Client: An arginine at the start of a helix, gripped by both backbone and side chain, marks this site on DprA-like DNA processing chain A.

The target sequence is MTRVVLVTGSRDLTEEHIVHEELYTEARKAGGLRNLTVRHGGATGADHWAHTFCVKHPEVTEDEVKADWNRDCTGQCFHGPRYKDGKPYCPVAGVLRNQAMVDKGADIALAFPRGQARGTNDCIRRAKKAQIPVVVR

The starting minibinder is GLEEKLKKLQKDFEEDVQYYLPGYTPEQASKLFDSFVKAYKSGISFEEFLRNNGFNVIQKDTENLDDYNDEEMAQLHPAEHRMRLEKILAAA

A model of the two together, with the target as the first chain:
């Protein structure tokens, strides 16, 4: 039926073709592009290349899960929410988005870490804990 | 139920602590969790809890998790777990 692929990776990834190659592989496993759902965090880099794949192939279901960086932490942070550029800023939003992507379930995670990839590694760790297979490129 | 959710939270909390701060023993991670719950119930702010337990509170203004080091990553997970704790206790 629908095969769900979770994409995570560097915000600085320049290799669109690597992301697309892996997504084509997953589409073939799914029996066609129309049976593929691509989940990603809406960031630059790897996430953007997952997005461009979905734009190129409208029959693919795109599931974008954005982090709410400007979420109101009042009451959760108890004292003193943070601000960035005059707007509320929640430093936890990134890991919350990673957990939300994993909680929705996926058949496989495609990870594209580069350098000190702590954000990607956080998502990988959560995926592995949920027993989602992870392929690292 | 409530007890099951708290036990799951404790397990996740302790695993995160030991993953990012490998110098913590299981006993130290467990004691940190007890302090974490106690601080929450006492109305102590999350920033104060962090300072009381020797953390250098995150000062970075970034939307890229790759900019954080291990000590900084170790602070994000207790913040996440604090939100989980709030929901668990509010549902009780």

Consultant: That is the target's R118, on a surface where positive side chains border a hydrophobic patch. Every structure and outcome here is a computed prediction, with no experiment to confirm it.

Client: What happens with Y68M, H77N and R82W in the binder?

Consultant: Y68 makes a backbone hydrogen bond to target R118, H77 hydrogen-bonds to target D122 and R126, and binder R82 grazes target G75 and Q76. Predicted binding is much weaker, and the mutant has no reliable placement. Asparagine may be too short to replace the histidine, though no mutation is isolated.

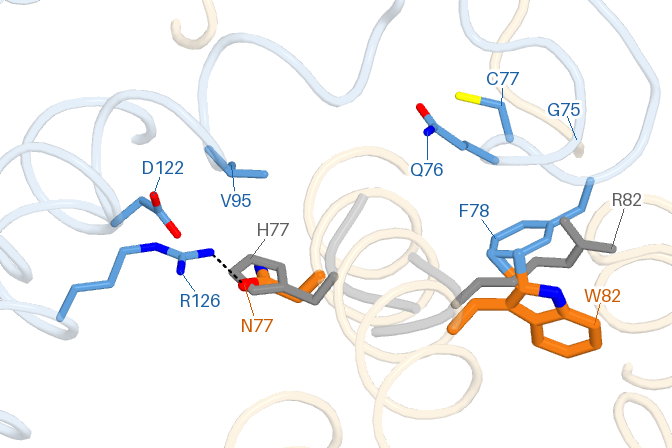
H77N and R82W are shown near target Q76, D122 and R126, with old side chains gray, new ones orange and target residues blue. The close-ups each come from a single predicted structure, whose polar contacts are dashed; the description keeps to bonds found in a majority of the models.

Client: How about I58Y, N64Y and L76Y?

Consultant: In the binder's long loop, I58 has a backbone bond to target R82, and N64 rests against target R11. L76, in helix 4, covers target P91, V92 and V95. This mutant is expected to be a far weaker binder. Its position is uncertain, but tyrosine may be too bulky for the leucine's patch.

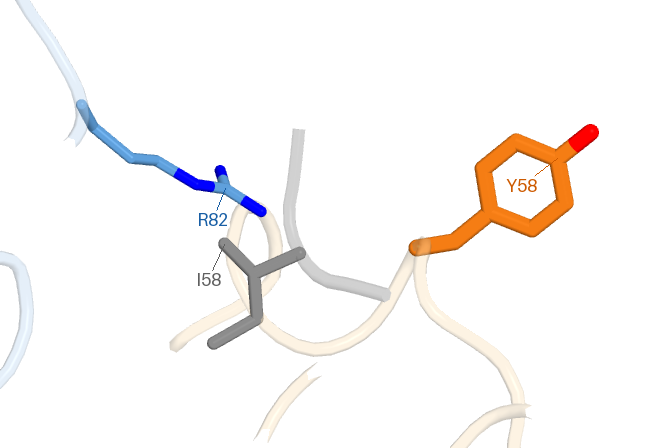
I58Y is overlaid on the earlier pose beside target R82.

Client: And L65E, D66N and E86Q?

Consultant: L65 lies against target G94, V95 and G119. D66 touches target A117 and hydrogen-bonds to the backbone of R118 and G119, while E86 skims target Q76. By the model, binding is much less likely. No dependable pose emerges; burying a charge in place of leucine is a plausible cost.

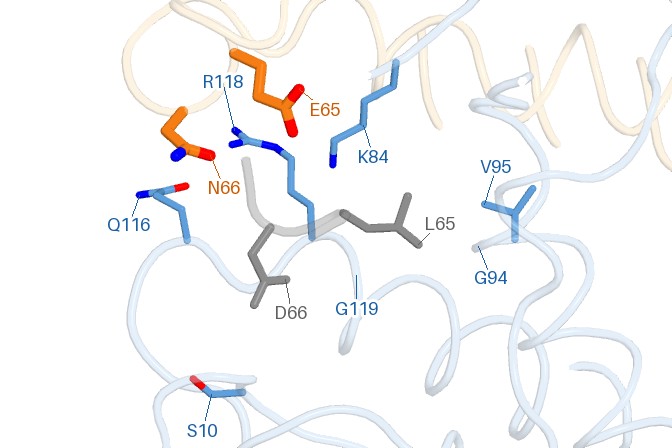
L65E and D66N are overlaid on the earlier pose near target V95, R118 and G119.

Client: What do D16E, R82W and E86T do?

Consultant: D16, in helix 1, forms a salt bridge with target R125, and the other two sit at the rim near target Q76. Predicted binding weakens sharply. E16 keeps the bridge, while W82 and T86 make no lasting contact, so the contacts do not explain such a large drop.

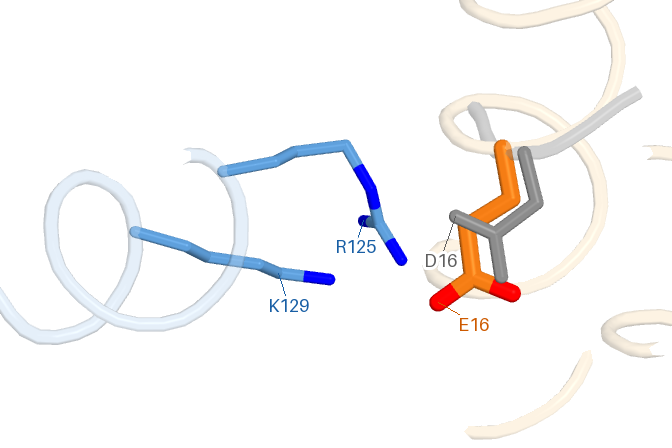
D16E is shown with target R125 and K129.

Client: What about N69D, E80H and R82L?

Consultant: N69 brushes target R118, and binder R82 is peripheral. E80, in helix 4, leans on target L96 and pairs with R126. The mutant is far less likely to bind, by the model, and cannot be placed reliably. Losing the negative charge opposite that arginine is a reasonable suspect.

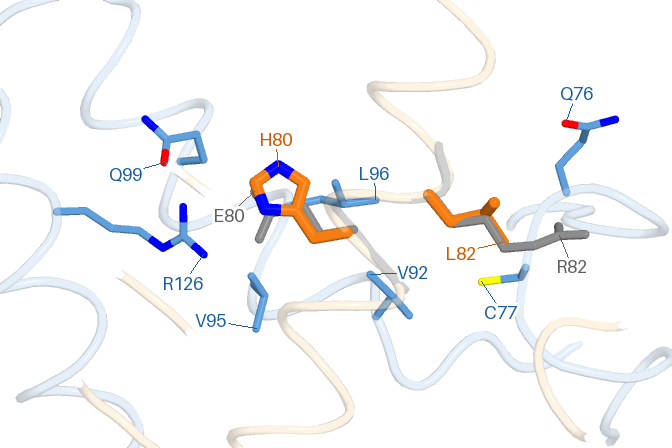
E80H and R82L appear with target Q76, L96 and R126.

Client: And Y20R, Y68Q and E80Y?

Consultant: Y20, in helix 1, lightly touches target D122 and R125; Y68 bonds to target R118, and E80 bridges to target R126. A much weaker binder is expected, with no trustworthy pose. Removing an acid and adding an arginine probably suits this positive surface poorly.

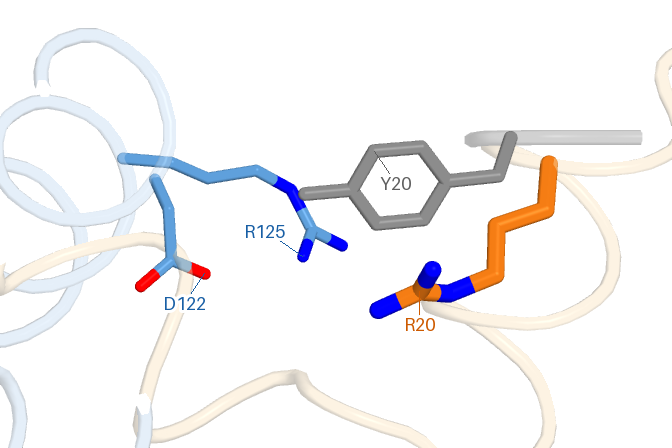
Y20R is overlaid on the earlier pose near target D122 and R125.

Client: What comes of K5A, G23S and E63R?

Consultant: K5 and G23 have no regular partners on the target. E63, in the long loop, has a backbone bond to target R11, lies against W69 and forms a salt bridge with K84. Predicted binding is stronger, so this mutant replaces the starting design as the incumbent. R63 gives up the bridge but keeps the other contacts, suggesting that the charge pair is dispensable. The contacts do not explain the gain, and all three mutations carry forward.

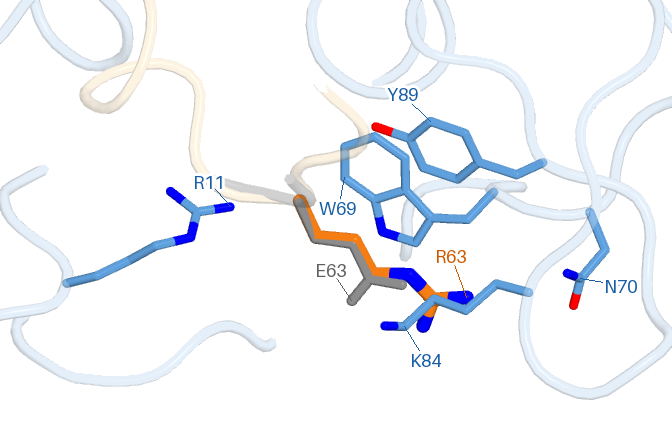
E63R is shown with target R11, W69 and K84.

Client: On that incumbent, how do K31E, H77L and R82W fare?

Consultant: K31, in helix 2, makes no lasting contact. H77 bonds to target D122 and R126, and binder R82 now bonds to the backbone of target G75. The model makes binding much less likely. L77 meets target V95, which binder L76 loses, and W82 rests on target F78. Leucine cannot supply histidine's hydrogen bonds, and both replacements at 77 are consistent with a need for that polar ring.

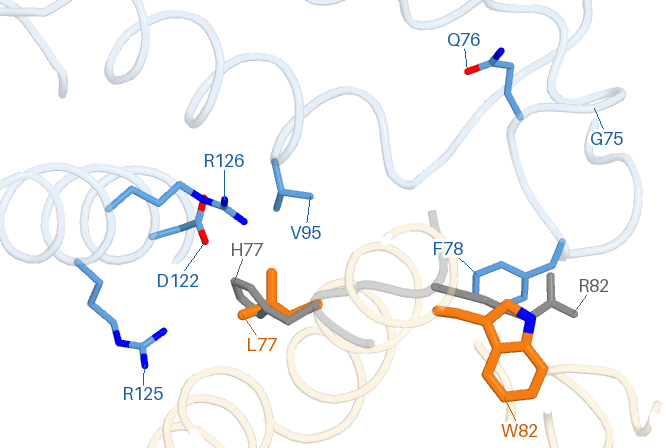
H77L and R82W appear with target F78, V95, D122 and R126.

Client: What about L50W, T62L and E80Q?

Consultant: L50, in helix 3, contacts target F78, T62 has a backbone bond to target Y89, and E80 meets target L96 and R126. Predicted binding is far weaker. W50 leaves the target, L62 only skims it, and Q80 trades the salt bridge for a hydrogen bond. Binder V57 and L76 also lose target F78 and V95, respectively. Looser packing and the missing charge may both contribute.

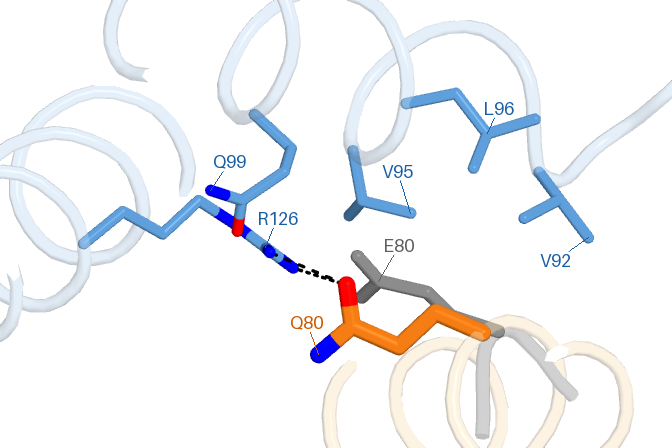
E80Q is shown with target L96 and R126.

Client: And D16R, Y20N and R63K?

Consultant: D16 pairs with target R125, Y20 grazes target D122 and R125, and R63 contacts target R11 and W69. This is expected to be a much weaker binder. Its placement is unresolved, but an arginine at 16 would plausibly repel target R125.

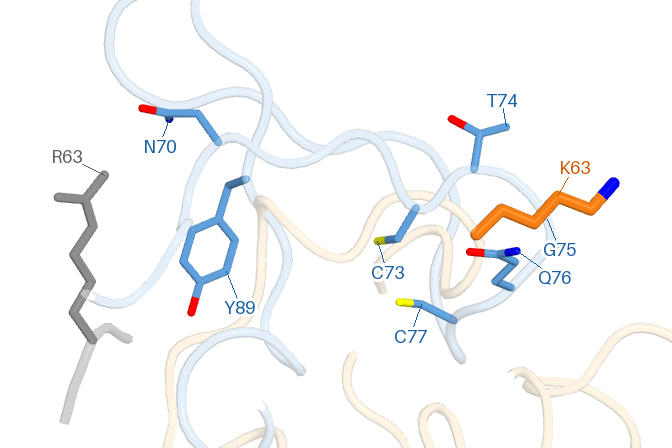
R63K is overlaid on the earlier pose with target N70, Q76 and Y89.

Client: What follows from N64E, Q75E and R82L?

Consultant: N64 lies against target R11, Q75 brushes target F78, and binder R82 bonds to target G75. Binding becomes far less likely, by the model. E64 stays against target R11, E75 disengages, and L82 grazes target Q76. New salt bridges form elsewhere, but binder F46, R63 and E80 lose their respective contacts with target C77, R11 and L96. The interface seems to shift unfavorably despite the added charge pairs.

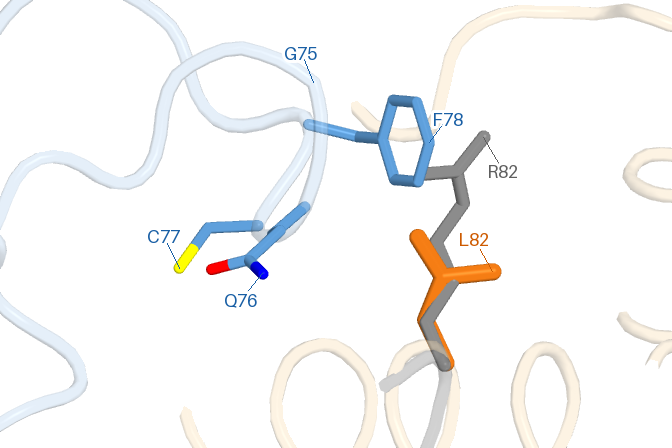
R82L appears with target G75, Q76, C77 and F78.

Client: How about T62R, L65F and D66A?

Consultant: T62 bonds to target Y89, L65 fits against target V95 and G119, and D66 holds the backbone of target R118 and G119. Predicted binding is much weaker, without a credible pose. Aspartate suits the exposed amide groups at a helix's start, which alanine's side chain cannot bond to, and phenylalanine may crowd the leucine's place.

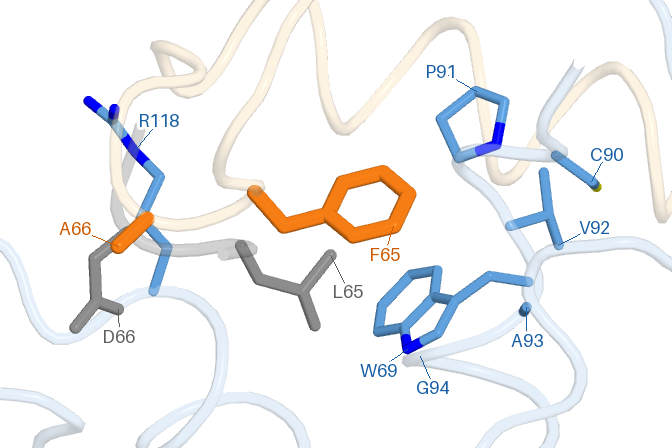
L65F and D66A are shown with target P91, G94 and R118.

Client: What about K8E, P78L and R82W?

Consultant: Neither K8, in helix 1, nor P78, in helix 4, has a steady partner, while binder R82 bonds to target G75. The mutant is expected to be a much stronger binder and becomes the incumbent, with all three mutations. E8 and L78 make no lasting contact, and W82 merely grazes target Q76, so the contacts leave the gain unexplained. E8 might suit the positive target at a distance, or L78 might steady its helix. W82 also occurs in mutants predicted to be far weaker, so it cannot simply take the credit.

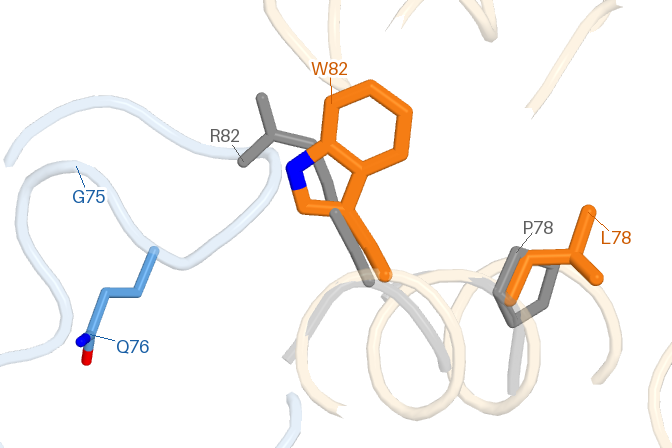
R82W and P78L appear with target G75 and Q76.

Client: From there, what do E47R, R63Y and L76A do?

Consultant: E47, in helix 3, touches target F78, R63 meets target R11 and W69, and L76 nestles among target F78, P91, V92 and V95. Predicted binding is weaker. R47 moves to target H79, Y63 adds packing with target K84 and Y89, and A76 keeps only the valines. Uncovering target F78 may outweigh the loop's extra contacts.

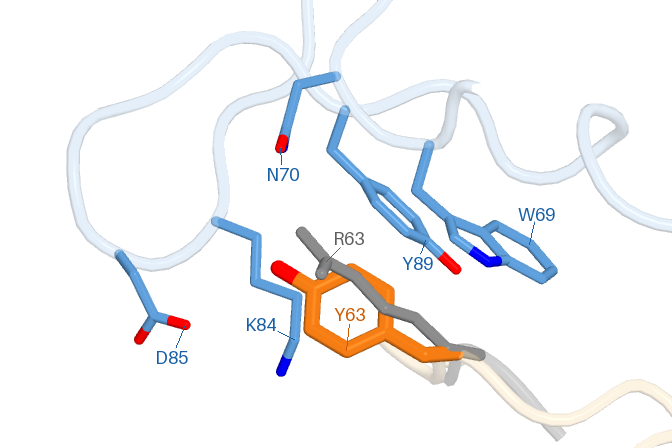
R63Y is shown with target W69, K84 and Y89.

Client: And Y20F, L50Y and N69Y?

Consultant: Y20 skims target D122 and R125, L50 rests on target F78, and N69 brushes target R118. By the model, this mutant is less likely to bind. F20 and Y69 remain marginal, while Y50 loses its contact. Tryptophan does the same at 50, hinting that large rings fit there less well than leucine.

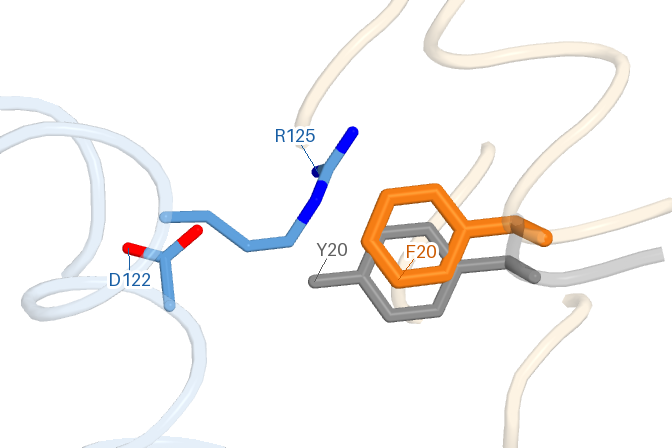
Y20F appears with target D122 and R125.

Client: What happens with E15N, E47D and L65G?

Consultant: E15, in helix 1, pairs with target K129, E47 touches target F78, and L65 sits on target V95 and G119. A far weaker binder is expected. N15 loses the bridge and G65 loses contact. D47 turns to target H79 and forms a salt bridge with target R82, as binder D61 loses its own bridge there. Binder L50 and I58 also come off target F78. Lost hydrophobic packing is a likely contributor.

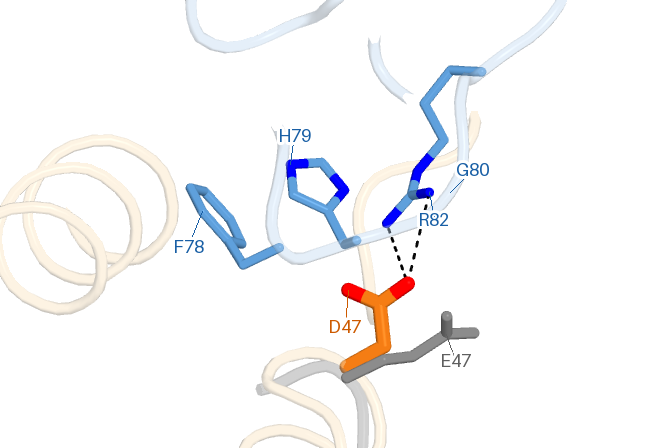
E47D is shown with target F78, H79 and R82.

Client: How about D61P, N64D and E80V?

Consultant: D61, in the long loop, bridges to target R82, has a backbone bond to K84 and touches Y89. N64 meets target R11, and E80 meets target L96 and R126. Predicted binding is much weaker. P61 offers only packing, and V80 keeps only target L96. D64 gains a bridge to target R11 but sits near the like charge of target D12. The new pairings, including binder D16 with target R126, apparently cannot replace those lost.

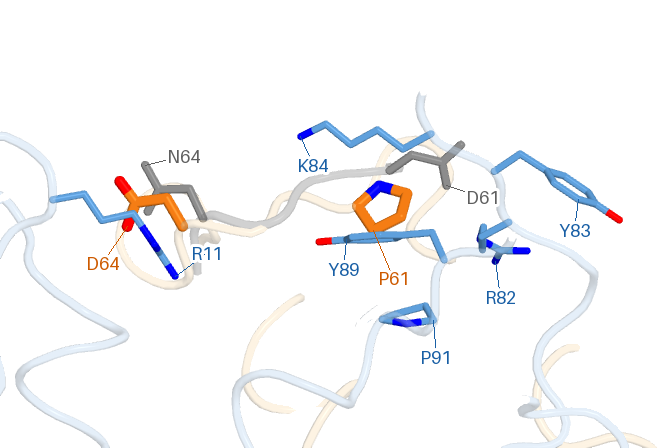
D61P and N64D appear with target R11, R82 and Y89.

Client: And K60P, R63D and W82R?

Consultant: K60 has a backbone bond to target R82, R63 contacts target R11 and W69, and W82 grazes target Q76. This mutant is expected to be a weaker binder. P60 lies against target P91, D63 adds a salt bridge to target R11 and a backbone bond to Y89, and the restored arginine stays peripheral. Binder D61 loses target R82 and Y89, and binder E47 loses target F78. Proline may distort the loop, though its effect is not isolated.

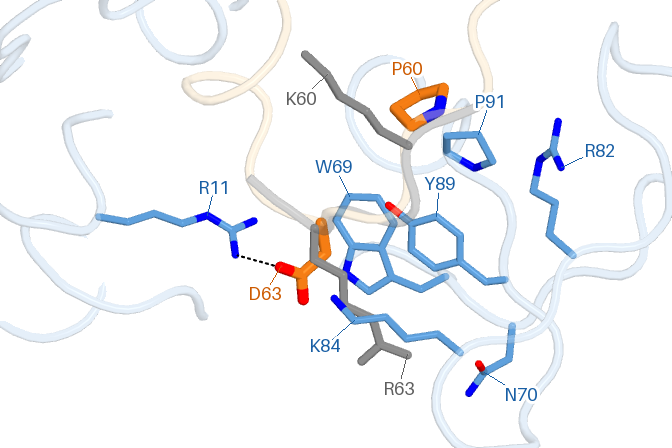
R63D and K60P are shown with target R11, R82, Y89 and P91.

Client: Which design comes out best overall?

Consultant: The incumbent carrying K5A, K8E, G23S, E63R, P78L and R82W, whose predicted binding is much stronger than the starting design's.

Its sequence is GLEEALKELQKDFEEDVQYYLPSYTPEQASKLFDSFVKAYKSGISFEEFLRNNGFNVIQKDTRNLDDYNDEEMAQLHLAEHWMRLEKILAAA

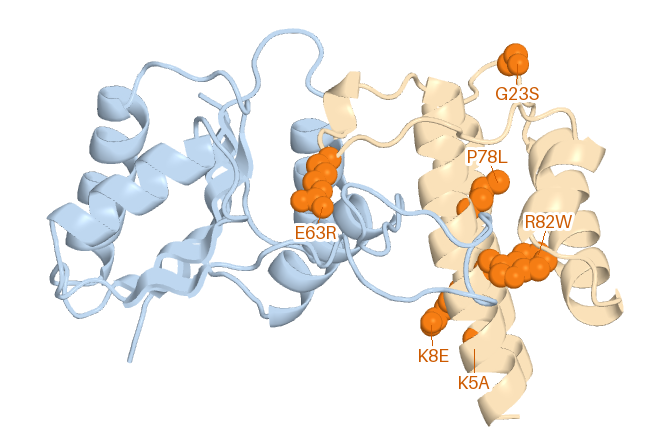
The final complex is shown with the target pale blue, the binder pale orange and side chains that differ from the start as orange spheres.

Client: So what does this target want from a binder?

Consultant: The predictions favor acids facing its positive side chains: binder D12 and E15 at target K129, D16 at target R125, D61 at target R82, D70 at target R118 and E80 at target R126. They favor aliphatic packing, with binder L65 and L76 around target V95, and binder L50 and I58 joining F46 around target F78. The favored design also keeps H77's polar ring bonded to target D122, D66 against the backbone of target R118 and G119, and a loop making backbone bonds to target R11, R82 and Y89.

Because the mutations come in groups, lessons about single positions remain inferences. Binder position 63 holds its main contacts with quite different side chains, and the predicted gains come from mutants that leave the central residues intact. The predictions argue against removing the charge at binder 80, replacing H77 or D66, putting proline at 60 or 61, and exchanging the interface leucines for large rings, tiny side chains or a charge.